Student: The site we are looking at on this sugar-phosphate isomerase of the RpiB/LacA/LacB family, from Bacillota, seems to ask for opposite things at once. Its loops expose backbone groups that want hydrogen-bonding partners, greasy side chains that want to be covered, and acids lying not far from lysines. A binder has to satisfy all of that with one small surface. Everything we discuss here, the structures as much as the outcomes, is computed by a model, and none of it has been measured.
The target's sequence is: MEKIKVALGCDHIGFELKEQLKRYLIDEKNADVVIDPITSVTLGKGSFIKTAEIICKGIQHDVCRLGFFICGTGLGFCTVANTYWGIRAAHASDPYTSQRARKSLNAQILCLGSRVLSLEYCKMIVDAFYDEPFDWSRESSVANLKLMEEAQHKRAPKPADIAWSMGFYPD
The starting binder, a 73-residue minibinder, is: DNDEIARKLIKLLEDAVSSDDPDDKTIKSIVELLIGLGIDSEKFQEIVRILIGSDKYDIITYFIDESRKKRRK

Here is the predicted structure of the unmutated complex.
């Protein structure tokens, strides 16, 4: 069976768990980890925005098929990744949500919180994501993907006259 | 030595992708030299960062695939 090409990322908080999951993916899931830009805790202290660019571009251009990002809560990367065209990132704290991210939404990136989850539970969540194909036979799921793609094509870049940043308007 | 040569080649790669008119032929030639030289995992990821950051997706796919072939030998 052909190995799935995978991207991994983390911040410094998630580095140890990311390394443990990397080993798990390689040894137990036979993954081919081709993108793993954070090779030290020190690199993990840099901005996750640059890591998001690398992983999202890797998926957009078929350098890899799946991504996993580990930080304290799993939320920041998920938020920024979903701003990339055609990228669907999912935050999950349980195996069912993780499975549905793949099965129903064809999500490409799983985001995990190392302050929230133990290694053994992360393995279950990763398995549910890694092993689950998108269900092309479910008409509602296919229709939603088409509508999401149509909506994305219609969207312009953020209008310059909207003056909010980081979720807050300036006074 | 090979580590010093690899570092020089990575700097040449970085300069080549950053030029005003990047030449994919030159970039691919540098990548081929890096594959032939052999590099550790940290340098591998540095090359991946440089190539993706500069939108060189065909070259990064080539780099990954050819590096895998060399390790099989």
């Amino acid at each position: 069976m052909e190995k799935i090409k995978v991207a991994l990322g983390c911040d410094h908080i998630g580095f140890e768990l990311k390394e443990q999951l990397k080993r798990y993916l390689i040894d137990e899931k036979n993954a081919d980890v081709v993108i793993d830009p954070i090779t030290s805790v020190t690199l993990g202290k840099g901005s996750f925005i640059k890591t998001a660019e690398i992983i999202c571009k890797g998926i957009q251009h078929d350098v890899c098929r799946l991504g996993f990002f580990i930080c304290g809560t799993g939320l920041g990367f998920c938020t920024v990744a979903n701003t990339y065209w055609g990228i669907r990132a999912a935050h999950a704290s349980d195996p069912y949500t993780s499975q549905r991210a793949r099965k129903s939404l064809n999500a490409q990136i799983l985001c995990l919180g190392s302050r929230v989850l133990s290694l053994e539970y992360c393995k279950m969540i990763v398995d549910a994501f890694y092993d689950e194909p998108f269900d092309w036979s479910r008409e509602s799921s296919v229709a939603n993907l088409k509508l999401m793609e149509e909506a994305q094509h219609k969207r312009a870049p953020k209008p310059a006259d909207i003056a909010w940043s980081m979720g807050f308007y300036p006074d | 030595d090979n580590d010093e040569i690899a570092r020089k080649l990575i700097k040449l790669l970085e300069d080549a992708v950053s030029s005003d008119d990047p030449d994919d032929k030159t970039i691919k030639s540098i990548v081929e030299l890096l594959i032939g030289l052999g590099i550790d995992s940290e340098k591998f990821q540095e090359i991946v960062r440089i190539l993706i950051g500069s939108d060189k997706y065909d070259i990064i796919t080539y780099f990954i695939d050819e590096s895998r072939k060399k390790r099989r030998k």
How does that binder meet the site?

Tutor: Mostly with helices 3 and 4, in the modelled complex. On helix 3, the binder's Q45 hydrogen-bonds through its side chain to the backbone of the target's V34 and D36, R49 does the same to P37, and I52 covers the target's I35, I54 and K57. In the loop that follows, D55 forms a salt bridge with the target's K57. On helix 4, Y57 lies against the target's K57 and H61, I60 against V63, and I64 against V34. D65 pairs with the target's K5, and R68 pairs with D32 while also hydrogen-bonding to the backbone of V33.

Student: Take G53E+R71D first, one mutation near the end of helix 3 and one late in helix 4. What happens to binding in this variant?

Tutor: It likely goes up, so both mutations are carried forward. G53 has only slight contact with the target's K57, whereas E53 sits near the target's K50 and I54. An acid close to K50 is a plausible reason for the gain. Position 71 has no steady contact before or after, and the two mutations are not separated, so the credit can't be assigned. R49 also loses its packing on the target's P37.

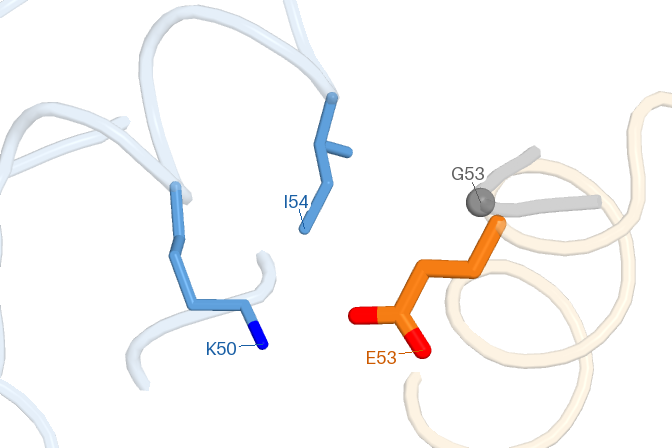
The binder's G53E mutation, with the old side chain in gray, the new one in orange, and the target's K50 and I54 in blue. Dashes in these pictures mark polar contacts in a single prediction; only those that persist from model to model count as bonds in the text.

Student: Next is V48M+I52E, both on helix 3. We are trying to decide which designs to keep, so should this variant bind the target worse than the best design so far?

Tutor: Yes, far worse, by the prediction, and the best design stays as it is. The binder's I52 covers the target's I35, I54 and K57, while V48 only grazes V34 and I35. With M48 and E52, the model can't settle on a confident placement. Probably a charged side chain is a poor replacement for a greasy one against I35 and I54, though V48M may share the blame.

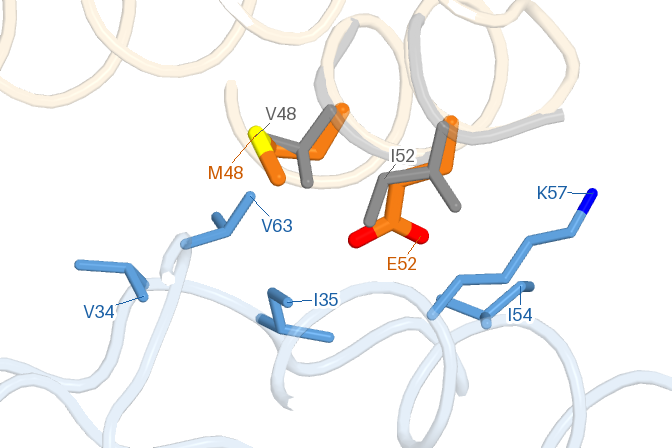
The binder's V48M and I52E mutations, laid onto the earlier design's pose, with the target's V34, I35, I54, K57 and V63.

Student: Does Q45D+Y57D, with one mutation on helix 3 and one on helix 4, hurt the binder's binding?

Tutor: Yes, the model expects it to hurt binding badly, so neither mutation is kept. Q45 holds the backbone of the target's V34 and D36 and packs on I35, D36 and T39, and Y57 covers K57 and H61. With both replaced, no trustworthy pose remains. An acid at 45 would come near the target's own D36, and like charges repel, which may be part of it. The variant can't say which mutation costs more.

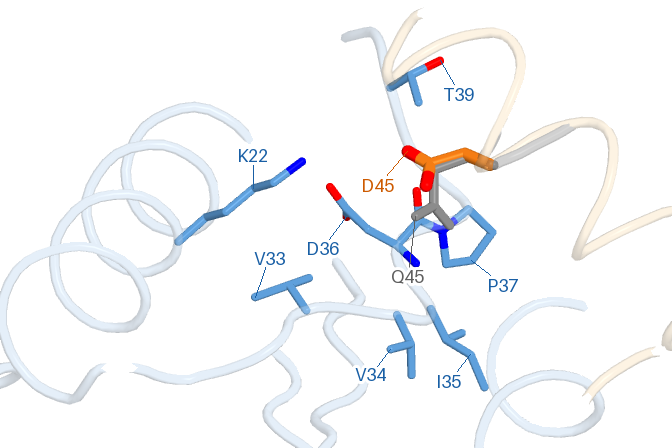
The binder's Q45D mutation, laid onto the earlier design's pose, with the target's K22, V33, V34, I35, D36, P37 and T39.

Student: Back to position 53, this time alone. Does E53Y strengthen the binding of the binder to the target?

Tutor: No, binding is predicted to get weaker, and E53 stays. The tyrosine actually touches more, packing on the target's own E53 and on I54, and the binder's R49 regains its hydrogen bond and packing at P37. Yet the design ranks lower. A likely reason is that the tyrosine gives up the negative charge near the target's K50.

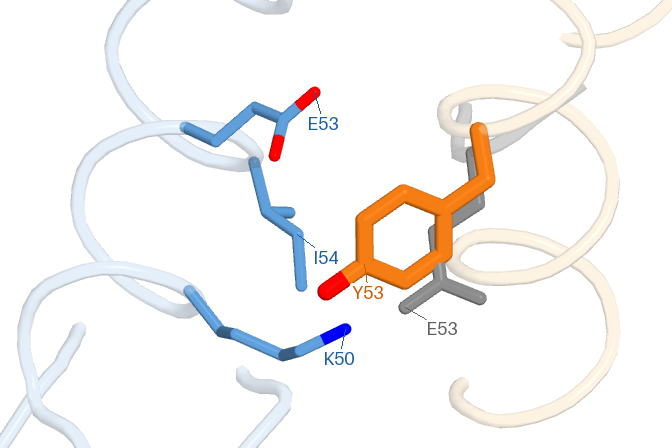
The binder's E53Y mutation, with the target's K50, E53 and I54.

Student: I'd be much obliged if you could tell me whether D55E, in the loop between helices 3 and 4, improves the affinity of this binder for the target.

Tutor: No, the predicted affinity is steady, so D55 remains. Both acids form the salt bridge with the target's K57. The longer glutamate also comes close to the target's D161, a like charge. Keeping the same charge probably explains why so little changes.

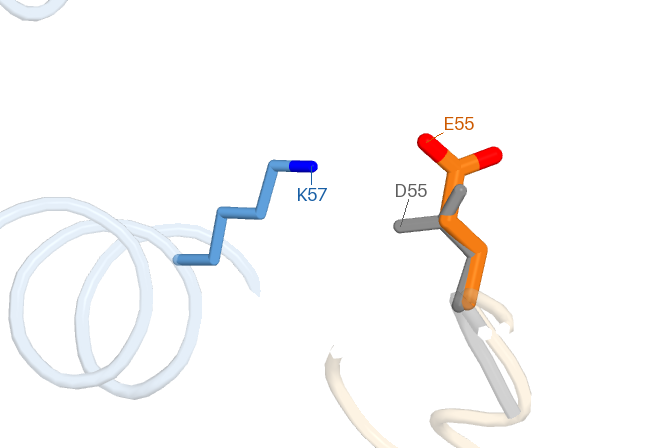
The binder's D55E mutation, with the target's K57.

Student: What happens to binding in the Q45N+Y57L variant, which returns to the helix 3 and helix 4 pair?

Tutor: It likely goes down, and by a lot, so the best design so far is unchanged. Asparagine keeps the amide of Q45 but is shorter, so it may not reach the same backbone groups at the target's V34 and D36. Leucine is greasy but lacks the aromatic ring that Y57 lays against K57 and H61. The model again finds no pose it trusts, and the two losses can't be told apart.

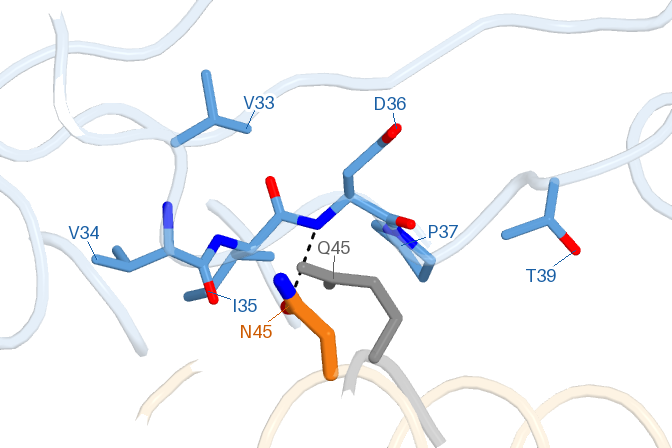
The binder's Q45N mutation, with the target's V33, V34, I35, D36, P37 and T39.

Student: Now A16V+I60L, on helix 1 and helix 4. Should this variant bind the target worse than the best design so far?

Tutor: No, it should bind better, according to the model, and both mutations are carried forward. The contacts don't explain why. Position 16 has no steady contact with the target in either version, and L60 packs on the target's V63 just as I60 does. All we can say is that leucine is compatible with this spot.

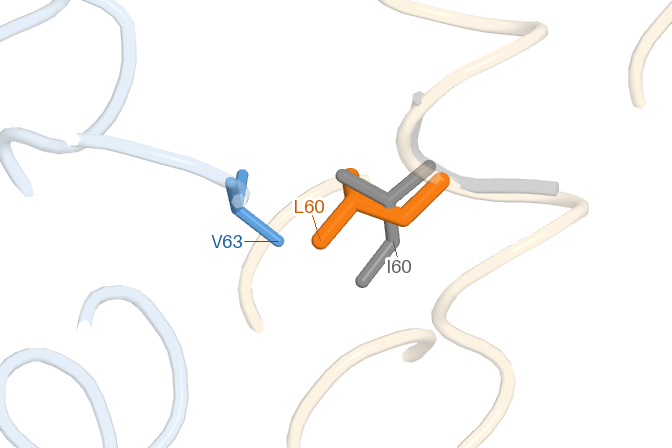
The binder's I60L mutation, with the target's V63.

Student: With those two added, does T61K, the neighbouring position on helix 4, hurt the binder's binding?

Tutor: No, it is predicted to help, and K61 joins the best design. T61 only brushes the target's V63. The lysine packs on V63 and hydrogen-bonds through its side chain to the backbone of the target's H61. Its greater length probably makes that reach possible. Since this mutation is tested alone, the gain is its own.

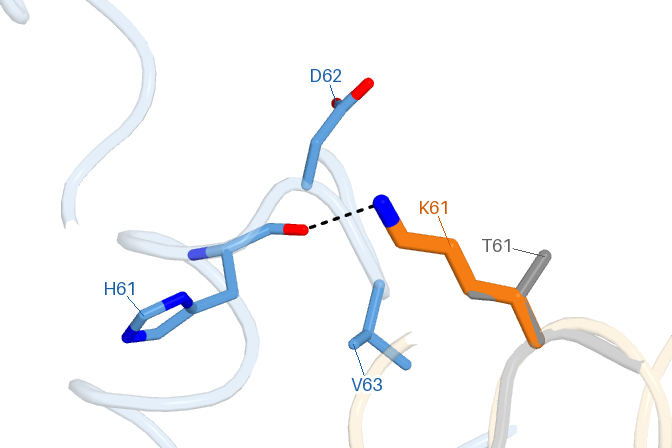
The binder's T61K mutation, with the target's H61, D62 and V63.

Student: Does D24K+G38E strengthen the binding of the binder to the target? One is on helix 2, the other in a loop.

Tutor: No, binding is expected to stay about the same, and the mutations are not kept. Neither position has a steady contact with the target before or after. Changes of charge that far from the interface probably have little to act on.

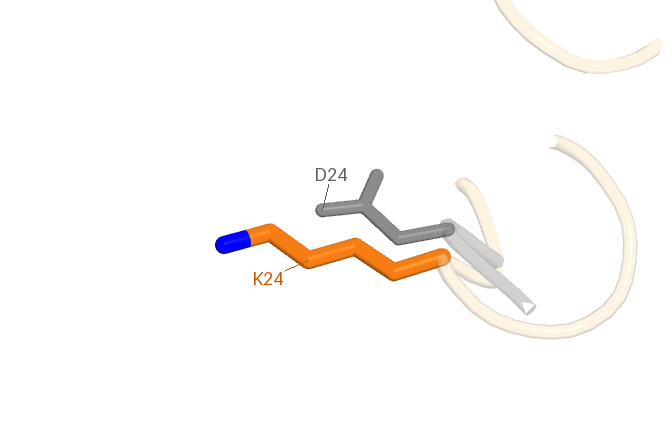
The binder's D24K mutation, with no target residue close enough to be drawn.

Student: The best design so far has changed since we last tried D55E, so I'd be much obliged if you could tell me whether it improves the affinity of this binder for the target now.

Tutor: No, the modelled affinity is steady once more, and D55 stays. This time, though, E55 loses the salt bridge with the target's K57 and is left near the like-charged D161. That the ranking hardly moves suggests this salt bridge, at least in the model, contributes only modestly.

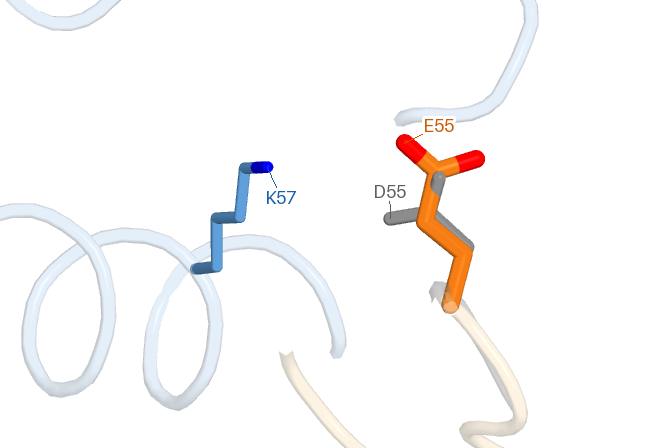
The binder's D55E mutation in the updated design, with the target's K57.

Student: What happens to binding in the E53D+I64G variant, with mutations on helices 3 and 4?

Tutor: It likely goes down, far below the best design so far, which is retained. D53 does form a salt bridge with the target's K50, though it also sits near the target's like-charged E53. G64, however, has no side chain to cover V34 as I64 does, and that lost greasy contact is the likelier culprit. Elsewhere, Q45 loses its hydrogen bond to the target's V34 and R68 loses its own to V33. Y57 gains packing on V63, but R68 also comes near the like-charged K5.

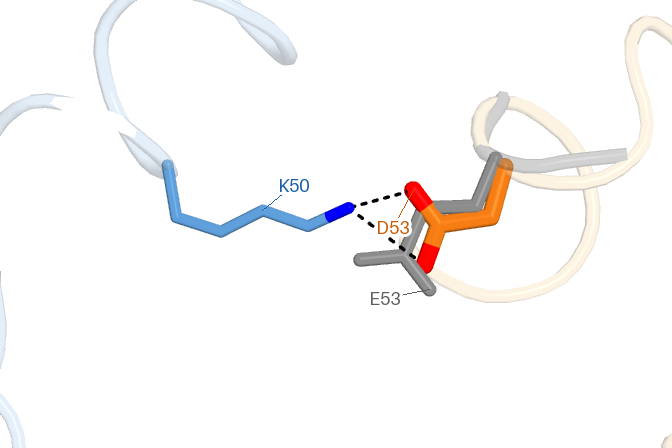
The binder's E53D mutation, with the target's K50.

Student: Should Q45H+Y57R bind the target worse than the best design so far?

Tutor: Yes, much worse, the model predicts, so Q45 and Y57 both stay. Histidine can still hydrogen-bond, but it has a different shape from glutamine. Arginine brings a positive charge towards the target's K57, where Y57 had an aromatic ring, and that repulsion may contribute. No confident pose emerges, and the mutations again come as a pair.

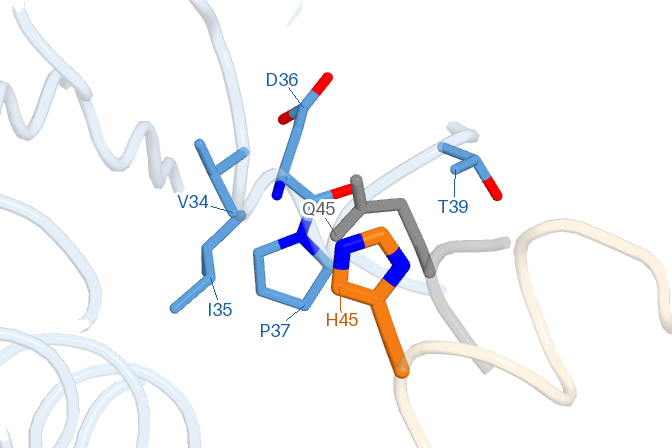
The binder's Q45H mutation, with the target's V34, I35, D36, P37 and T39.

Student: Does K61Y+I64F, which puts two aromatics on helix 4, hurt the binder's binding?

Tutor: Yes, the prediction is a large loss, and K61 and I64 remain. On paper the contacts look rich. Y61 hydrogen-bonds to the target's E53 and packs on E53, I54 and K57, while F64 packs on I35, K57, G58, H61 and V63. But the binder now sits in a different pose, giving up K61's hydrogen bond to H61 and I64's cover of V34. Perhaps the bulky rings don't fit the original arrangement.

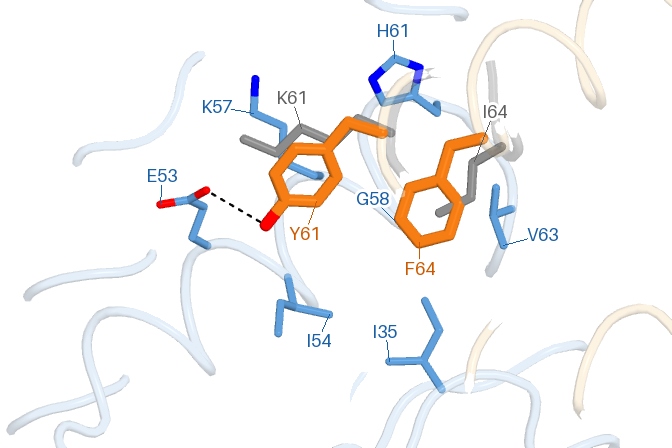
The binder's K61Y and I64F mutations, with the old binder laid onto the new pose and the target's I35, E53, I54, K57, G58, H61 and V63.

Student: Does F44M+Y57E, on helices 3 and 4, strengthen the binding of the binder to the target?

Tutor: No, binding is predicted to get far weaker, and the best design so far stands. F44 only grazes the target's V34, while Y57 packs on K57 and H61. A glutamate might be expected to like K57, but it can't replace the ring's broad surface. The pose is lost even with Q45 intact. That makes Y57 a stronger suspect, without clearing F44M.

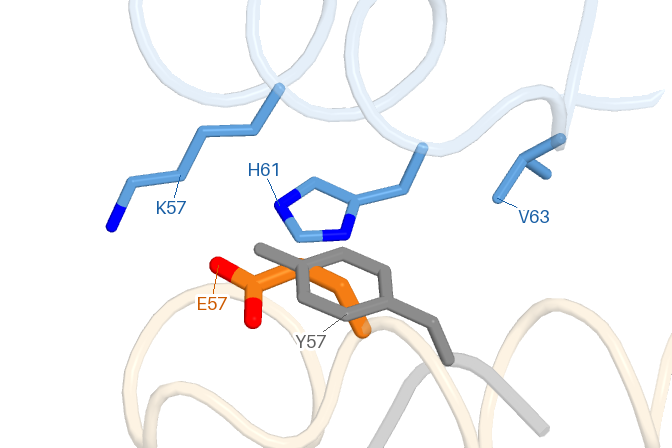
The binder's Y57E mutation, with the target's K57, H61 and V63.

Student: I'd be much obliged if you could tell me whether F44L+D55V improves the affinity of this binder for the target.

Tutor: No, affinity is expected to drop sharply, so neither mutation is kept. V55 has no charge to pair with the target's K57 and makes no steady contact, and L44 loses F44's slight touch on V34. I52 also loses its packing on I35, although Q45 gains some on P37. Because D55E costs little even without the salt bridge, that one lost contact seems too small an explanation, and the pair leaves the cause open.

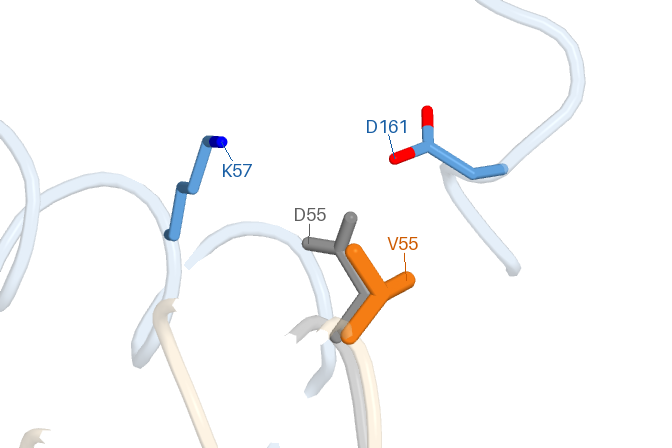
The binder's D55V mutation, with the target's K57 and D161.

Student: What happens to binding in the L60W variant, a single mutation on helix 4?

Tutor: It likely goes down, by a wide margin, and L60 stays. Leucine packs on the target's V63. Tryptophan is greasy too, but much larger, and the model no longer finds a confident pose. Size is the probable problem, and here no second mutation shares the blame.

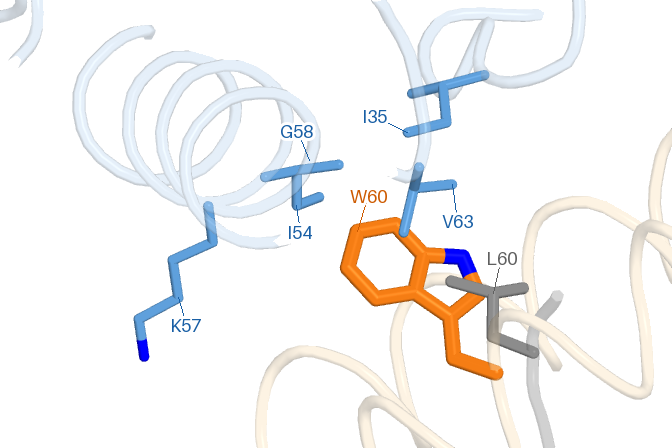
The binder's L60W mutation, with the target's I35, I54, K57, G58 and V63.

Student: So which design comes out on top?

Tutor: The one carrying G53E+R71D+A16V+I60L+T61K, which is predicted to bind far better than the starting binder.
The final binder is: DNDEIARKLIKLLEDVVSSDDPDDKTIKSIVELLIGLGIDSEKFQEIVRILIESDKYDILKYFIDESRKKDRK

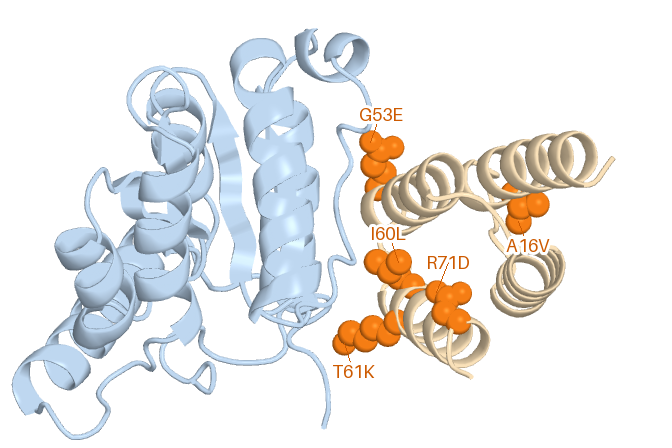
The whole final complex, with the target in pale blue, the binder in pale orange, and the side chains that differ from the start as orange spheres.

Student: What, then, does this target want from a binder?

Tutor: The predictions favor a greasy core framed by well-placed polar groups. On helix 4, position 60 accepts isoleucine or leucine against the target's V63, but not tryptophan. Position 64 seems to want a mid-sized greasy side chain over V34, since glycine and phenylalanine both fail, though each has a partner mutation. Position 52 probably wants to stay greasy against I35 and I54, with the same caveat.

Position 57 appears to need its aromatic ring over the target's K57 and H61. Acids, leucine and arginine all fail there, but never alone. Glutamine at 45 suits the exposed backbone at V34 and D36, and its three replacements fail only alongside changes at 57, so its own share is unknown.

Lysine at 61 is the clearest gain, reaching the backbone of H61. At 53, glutamate near K50 is favored over tyrosine. At 55, either acid will do, while valine is doubtful. R68, which pairs with D32 and holds the backbone of V33, is never mutated, so its importance is only inferred from its contacts.

What to avoid is oversized rings on helix 4 at 60 and probably at 61 and 64, charge in place of grease, and judging a design by its number of contacts. E53Y and K61Y+I64F both gain contacts and still rank lower. Whether the final design really binds remains to be tested.